The target was 4-carboxymuconolactone decarboxylase from Pseudomonadota.

Target sequence: MTFSLHPRAVAVMLLLAASPATAQAQSADERQRRGDGVVKELNNGATQPALERMKEEFPFLADATRGYALGEVWSRSGLDTRTRQLAAVAAFAAMGEPAFMKIHASYALNVGVSEEELKEIVYLTTVTAGFPRAIAASQALSALFAERRALSSGRRPGP

Starting binder sequence: GKQEIIRRLEKLISDIKDEIDGLKINDGDDVDYMNKLGVRLHIAEKALKGLKKGELSVDEAKSTAERVQAAFDFSRDDHEELERRKQ

In silico complex, binder last:
């Protein structure tokens, strides 16, 4: 007497039989892969070596950034990618973190935000955080725009 | 020719990797610079792989090598200036 399981029944039975530890490992690994996908989407296919370097001394922070910040928060569908990047740029500008604001502004340009839209964020920052932080943001954006023009032309900016 | 562009890309990749390996991260400017190095490395490695596989022409690979080299030199000079300002 031969007994054969329907292919769909076997697949369902295997999924239901997964242990809690195996299911949690898949979920954590899945979040990390989503986070890697988000970085590549924002960074024109590149990884972020600073994040990879961080794992050596601060593995919790690196894993939380990749899995939670990128894999759970940045991957959400409630805002489109360009809108989320504009919000992030505004937040870092207001925090007085022009270098991190610059990284996220570069990501914004990569996903279709214009230079003019980024300038509007600086103008908003005058209201939300004051002129010193808005001026710092403006200087970081000016440097970013110059760098991107140089890369696209293959020329260094003139004096 | 093709072998000259391969050597050029290999040297460029090695130089970018050396810069990454030697970089200390003290602030957000260093994180920003590390990100740029990662992008340039990715582009160069993809070009080298494509050239070796015949999926990228010699002219395309040469153009890419020239642009990545210019961007690497610019970013390195800019980062050195930022570090000088902090001293």
């Amino acid at each position: 007497m031969t007994f054969s399981l329907h292919p769909r029944a076997v697949a369902v039975m295997l999924l239901l039989a997964a242990s809690p530890a195996t299911a949690q490992a898949q979920s954590a690994d899945e979040r990390q892969r989503r986070g890697d996908g988000v970085v590549k989407e924002l960074n024109n296919g590149a990884t972020q070596p600073a994040l990879e370097r961080m794992k050596e001394e601060f593995p919790f922070l690196a894993d939380a950034t990749r899995g939670y910040a990128l894999g759970e928060v940045w991957s959400r569908s409630g805002l489109d990618t360009r809108t989320r990047q504009l919000a992030a740029v505004a937040a870092f500008a207001a925090m007085g973190e022009p270098a991190f604001m610059k990284i996220h502004a570069s990501y914004a340009l990569n996903v279709g935000v214009s230079e003019e839209e980024l300038k509007e964020i600086v103008y908003l920052t005058t209201v939300t955080a004051g002129f010193p932080r808005a001026i710092a943001a403006s200087q970081a954006l000016s440097a970013l725009f110059a760098e991107r023009r140089a890369l696209s032309s293959g020329r260094r900016p003139g004096p | 020719g093709k072998q000259e562009i391969i050597r050029r890309l290999e040297k460029l990749i090695s130089d970018i990797k050396d810069e990454i390996d030697g970089l200390k991260i003290n602030d957000g400017d260093d994180v920003d610079y590390m990100n740029k190095l990662g992008v340039r490395l990715h582009i160069a490695e993809k070009a080298l792989k494509g050239l070796k596989k015949g999926e990228l022409s010699v002219d395309e690979a040469k153009s890419t090598a020239e642009r990545v080299q210019a961007a690497f030199d610019f970013s390195r000079d800019d980062h050195e200036e930022l570090e000088r300002r902090k001293q």

All structures and binding effects here were computed, and only experiments could confirm them.

## Variant 1

Once Gly28Ile + Met34Thr was introduced into the starting binder, the predicted interaction weakened sharply. Gly28 had grazed target Ala99, Phe100 and Ile103, while Met34 had rested on target Pro49 and Ala50. No reliable bound structure emerged. Isoleucine may have crowded the interface, or threonine lacked methionine's reach.

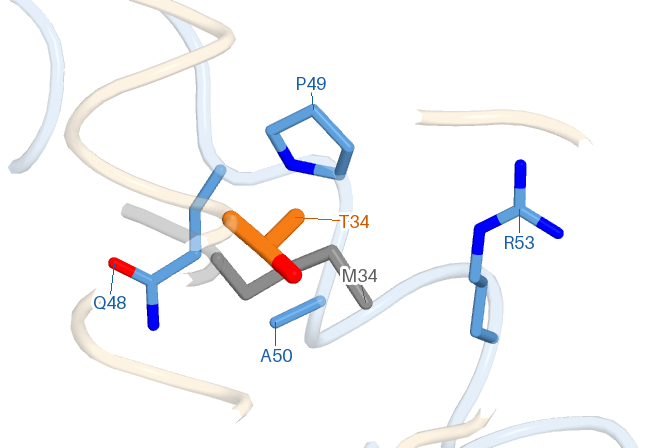
Met34Thr near target Pro49 and Ala50, with the old side chain gray, the new one orange and target residues blue. Here and below, any dashes link polar atoms that lie close in one sampled model; the text follows the consensus of the predictions, so the two can differ.

## Variant 2

Leu23Tyr + Glu66Lys was evaluated, and the verdict was a predicted gain, making it the running best. Loop residue 23 kept its backbone hydrogen bond to target Arg53, and neither residue at 66 made steady contact. Small packing changes elsewhere offered no clear explanation.

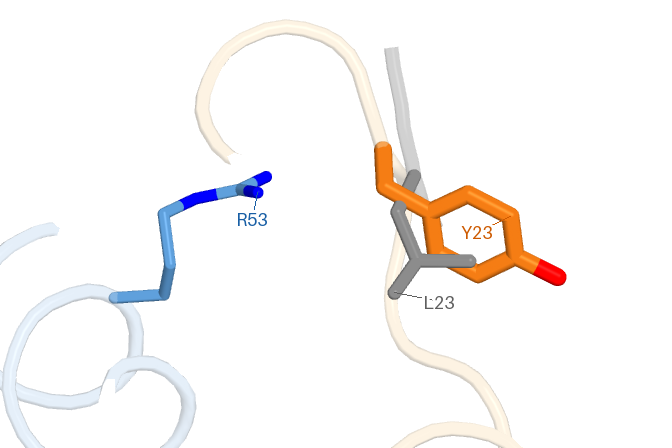
Leu23Tyr beside target Arg53.

## Variant 3

Tyr23Leu + Asp32Gln greatly lowered predicted affinity. The backbone bond from residue 23 survived. In helix 2, Gln32 still lay against target Lys102 and Ile103, but a neutral amide could not reproduce aspartate's salt bridge to Lys102. That loss probably mattered, although tyrosine was also removed.

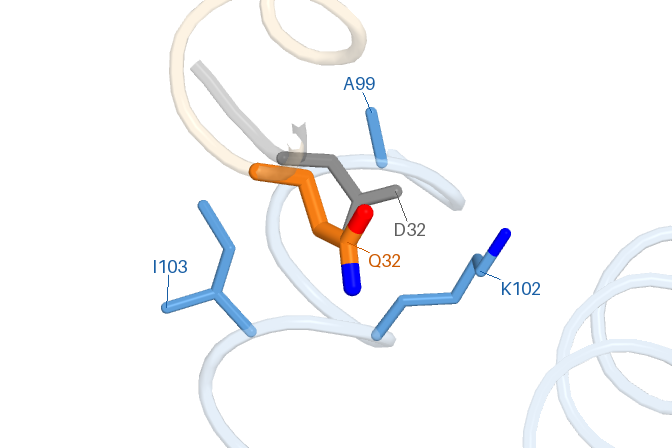
Asp32Gln with target Ala99, Lys102 and Ile103.

## Variant 4

The Asp32Gln + Lys36Ser variant was predicted to associate less readily than the running best. Gln32 traded the salt bridge to target Lys102 for a hydrogen bond. Ser36 gave up lysine's salt bridge to target Glu147, but removed a positive charge near Lys102. Binder Arg40 paired with Glu147 instead, perhaps cushioning the loss.

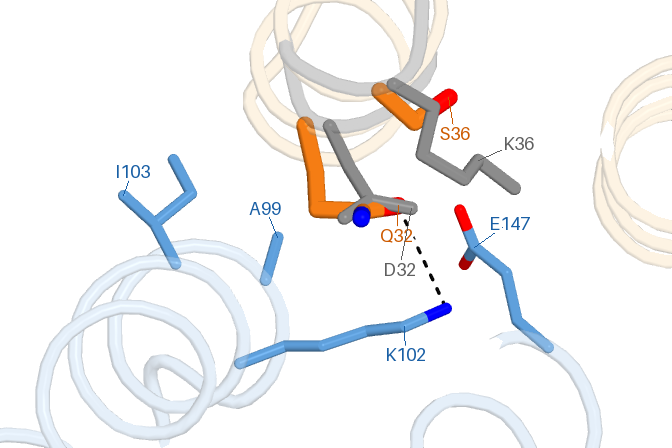
Asp32Gln + Lys36Ser with target Lys102, Ile103 and Glu147.

## Variant 5

With Tyr23Leu + Val39Asn, the modelled interaction became much weaker. Residue 23 kept its backbone bond, and Asn39 only brushed target Asn43, much as valine had. Nearby, binder Ile20 lost its packing against target Pro49, and Ile25 against target Ala50 and Arg53, suggesting a loosened grip around the loop.

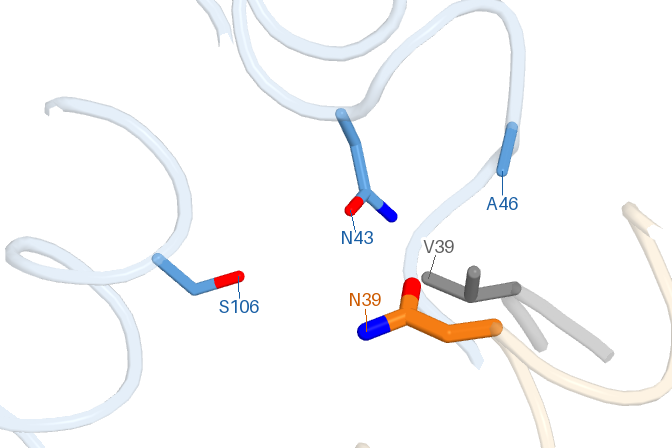
Val39Asn near target Asn43 and Ala46.

## Variant 6

For Asp32Gln + Thr64Ile, the verdict was a large predicted loss. Position 64, in helix 3, had no lasting target contact with either side chain. The salt bridge to target Lys102 disappeared again, making Asp32Gln the likelier cause.

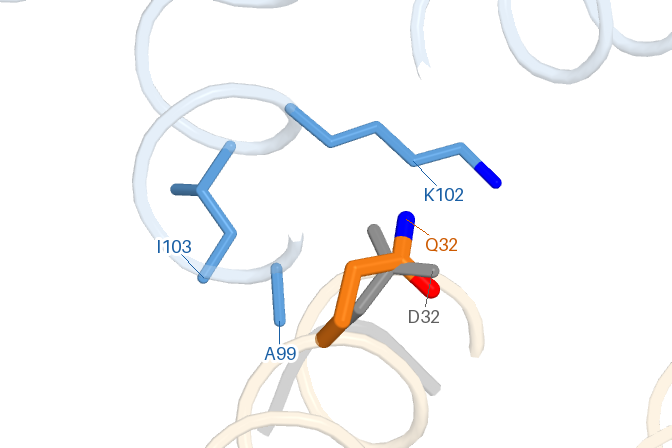
Asp32Gln beside target Lys102 and Ile103.

## Variant 7

Asp32Gln + Val39Asn cut predicted affinity steeply. Asn39 formed a hydrogen bond to target Asn43, while Gln32 lacked the bridge to target Lys102. Every variant containing Asp32Gln had fared poorly, pointing to a need for negative charge there, although the mutation was never tested alone.

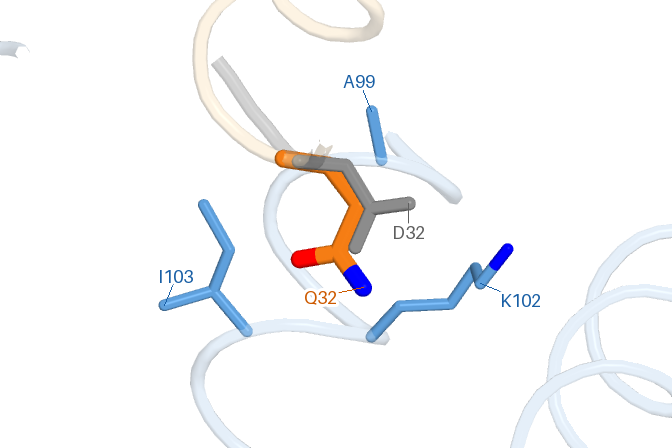
Asp32Gln facing target Ala99, Lys102 and Ile103.

## Variant 8

The Val31Ile + Asn35Gly variant was expected to bind far less readily than the running best, and no dependable pose was found. Val31 had nestled against target Ala50 and Ile103, and Asn35 had hydrogen-bonded to target Asn43 and Gln48. Glycine cannot supply those side-chain bonds and tends to destabilize helices; the larger isoleucine may also have fitted poorly.

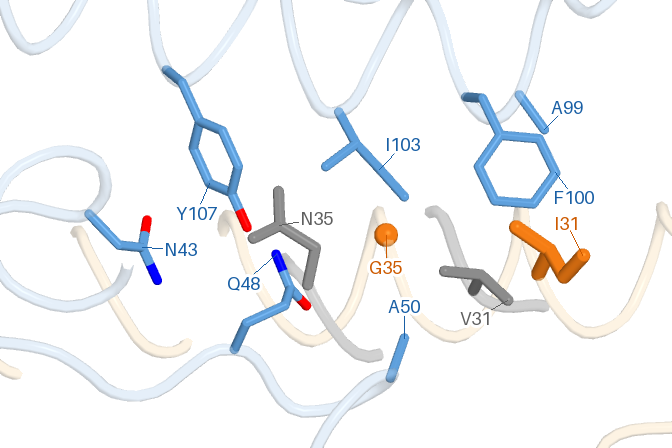
Val31Ile + Asn35Gly among target Asn43, Gln48, Ala50 and Ile103.

## Variant 9

Once Arg40Phe + Gly50Ala was introduced, the predicted interaction strengthened, and this became the running best. Arg40 had made no steady contact, whereas Phe40 packed against target Leu151, plausibly burying hydrophobic surface. Binder residue 50 stayed off the interface, but alanine may have helped by stabilizing helix 2.

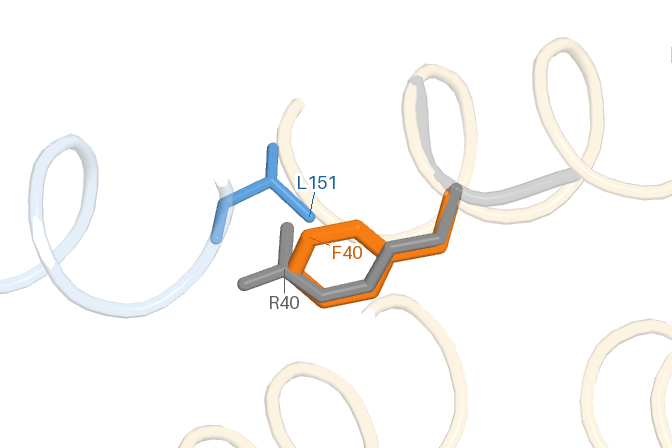
Arg40Phe beside target Leu151.

## Variant 10

For His42Gln + Ile43Asn, the computed verdict was a loss. Gln42 still lay against target Gly45 and Ala46, but lacked histidine's hydrogen bond to the backbone of target Asn44. Binder residue 43 remained in light contact with target Leu151, now with a polar amide less suited to that hydrophobic neighbor. Either change could have contributed.

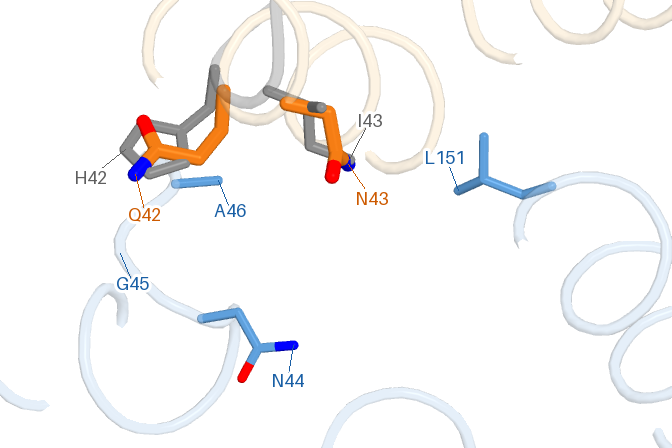
His42Gln + Ile43Asn with target Asn44, Gly45, Ala46 and Leu151.

## Variant 11

Val39Ser + Phe40Val lowered predicted affinity. Ser39 gained a hydrogen bond to target Asn43, but Val40 lost the packing on target Leu151. Valine is hydrophobic too, so its shorter reach seemed to be the problem.

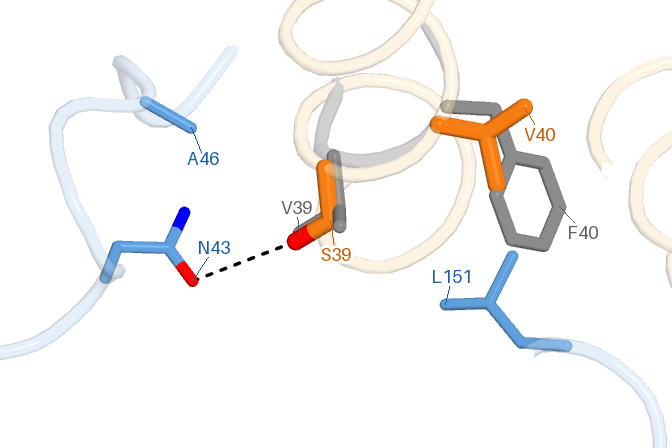
Val39Ser + Phe40Val near target Asn43, Ala46 and Leu151.

## Variant 12

The Tyr23Arg + Lys36Ser variant was predicted to associate more readily than the running best, and replaced it. Arg23 preserved the backbone bond to target Arg53. Ser36 exchanged the salt bridge to target Glu147 for a hydrogen bond, and binder Phe40 gained packing on that glutamate. Removing lysine may also have relieved repulsion from target Lys102. Lys36Ser had accompanied a loss in variant 4, but here Asp32 was intact and Phe40 was present.

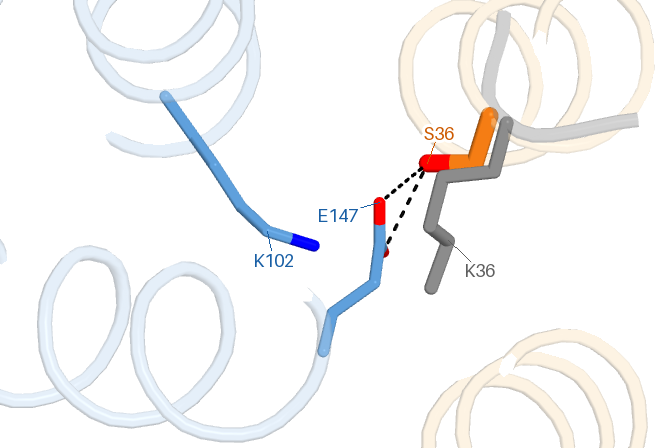
Lys36Ser with target Lys102 and Glu147.

## Variant 13

With Val39Ser + Asp73Arg, the modelled interaction persisted largely unaltered, and the running best stayed. Ser39, like valine, only skimmed target Asn43 and Ala46. Arg73 lost aspartate's contact with target Arg156, while binder Asn35 shifted a hydrogen bond from target Asn43 to Tyr107. This apparent tolerance of serine further implicated Phe40Val in variant 11.

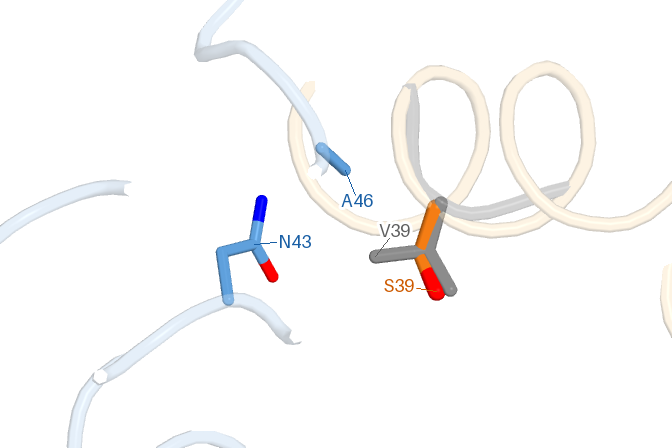
Val39Ser near target Asn43 and Ala46.

## Variant 14

Arg67Leu + Ala71Phe was evaluated, and the verdict was a heavy predicted loss, with no trustworthy bound arrangement. In helix 3, Arg67 had lain along target Leu151, Ser152 and Gly154, and Ala71 against target Ala150 and Leu151. Phenylalanine may have been too bulky for that close fit, and leucine too short to replace arginine.

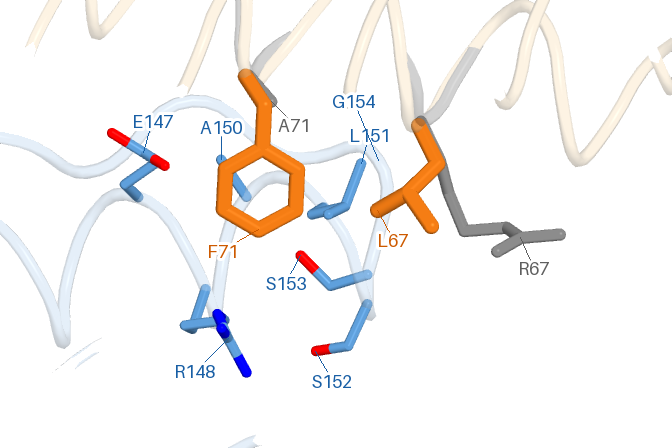
Arg67Leu + Ala71Phe laid onto the earlier design's pose, near target Ala150, Leu151, Ser152 and Gly154.

## Variant 15

Phe74Lys + Asp78Glu reduced predicted affinity severely. Phe74 had covered target Ala143, Ala146, Glu147 and Pro157, whereas Asp78 had only grazed target Ala143. Neither replacement held a contact, and neighboring binder residues 70, 73 and 75 lost theirs. The ring had probably anchored helix 3 on a mostly nonpolar patch unsuited to lysine.

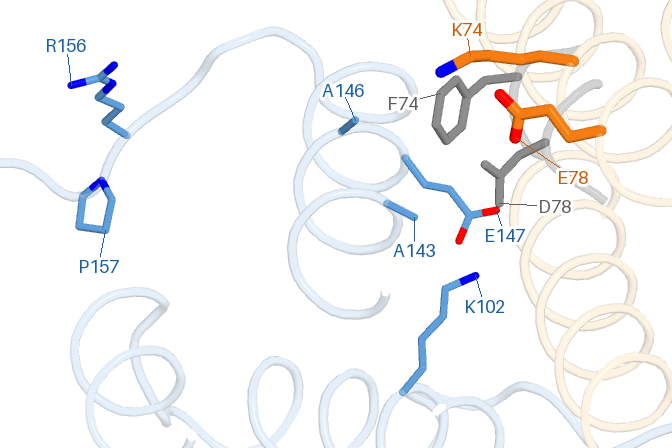
Phe74Lys + Asp78Glu with target Ala143, Ala146, Glu147 and Pro157.

## Variant 16

The Gly38Ile + Val68His variant was predicted to bind much less readily than the running best, and its placement could not be established. Gly38 had sat close to target Ala46, Thr47 and Pro49, and Val68 had lightly touched target Leu151. Both replacements added bulk, which may have pushed the surfaces apart.

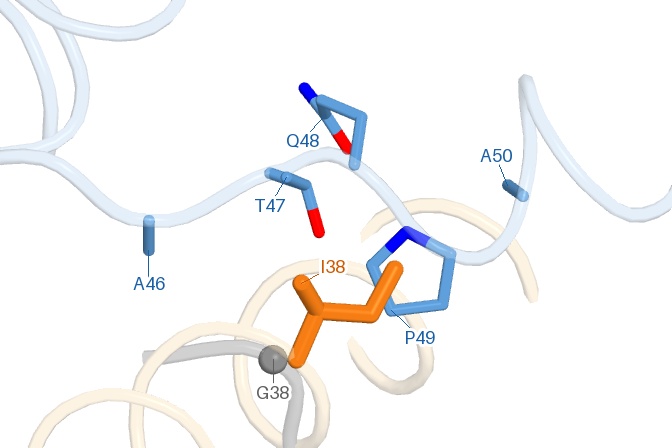
Gly38Ile laid onto the earlier design's pose, near target Ala46, Thr47 and Pro49.

## The final design

The overall best was variant 12, with a confidently modelled interface and far better predicted binding than the start. It carried Leu23Arg + Lys36Ser + Arg40Phe + Gly50Ala + Glu66Lys.

Final binder sequence: GKQEIIRRLEKLISDIKDEIDGRKINDGDDVDYMNSLGVFLHIAEKALKALKKGELSVDEAKSTAKRVQAAFDFSRDDHEELERRKQ

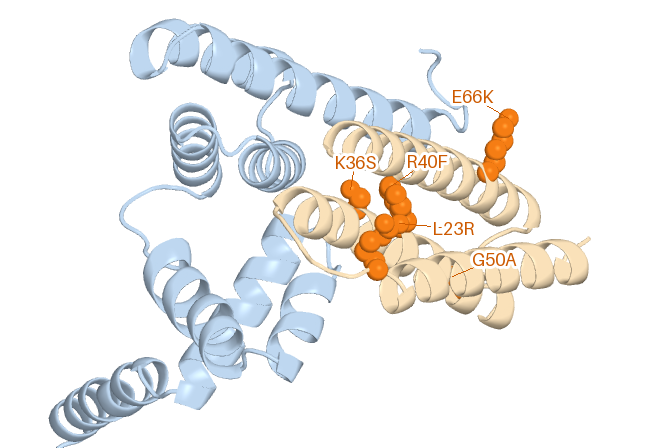
The whole final complex, with the target pale blue, the binder pale orange and side chains differing from the start as orange spheres.

The predictions favored a binder with large hydrophobic side chains at two sites: Phe40 against target Leu151, and Phe74 over target Ala143, Ala146 and Pro157. Binder Ile20, Ile25, Val31 and Met34 supplied further nonpolar packing across target Pro49, Ala50 and Ile103, while Arg67 lay along target Leu151 to Gly154.

The favored polar contacts were acidic Asp32 opposite target Lys102, the Asn35 amide beside target Asn43 and Gln48, and small, uncharged Ser36 at target Glu147. Binder Asp77 also paired with target Arg156, though it was never varied. Position 23 bonded through its backbone with every side chain tried.

Since mutations came in pairs, individual effects remained inferences. With that caution, the predictions argued against neutralizing Asp32, removing the Asn35 side chain, replacing either phenylalanine with a short or charged residue, or adding bulk at binder Gly28, Gly38 and Ala71.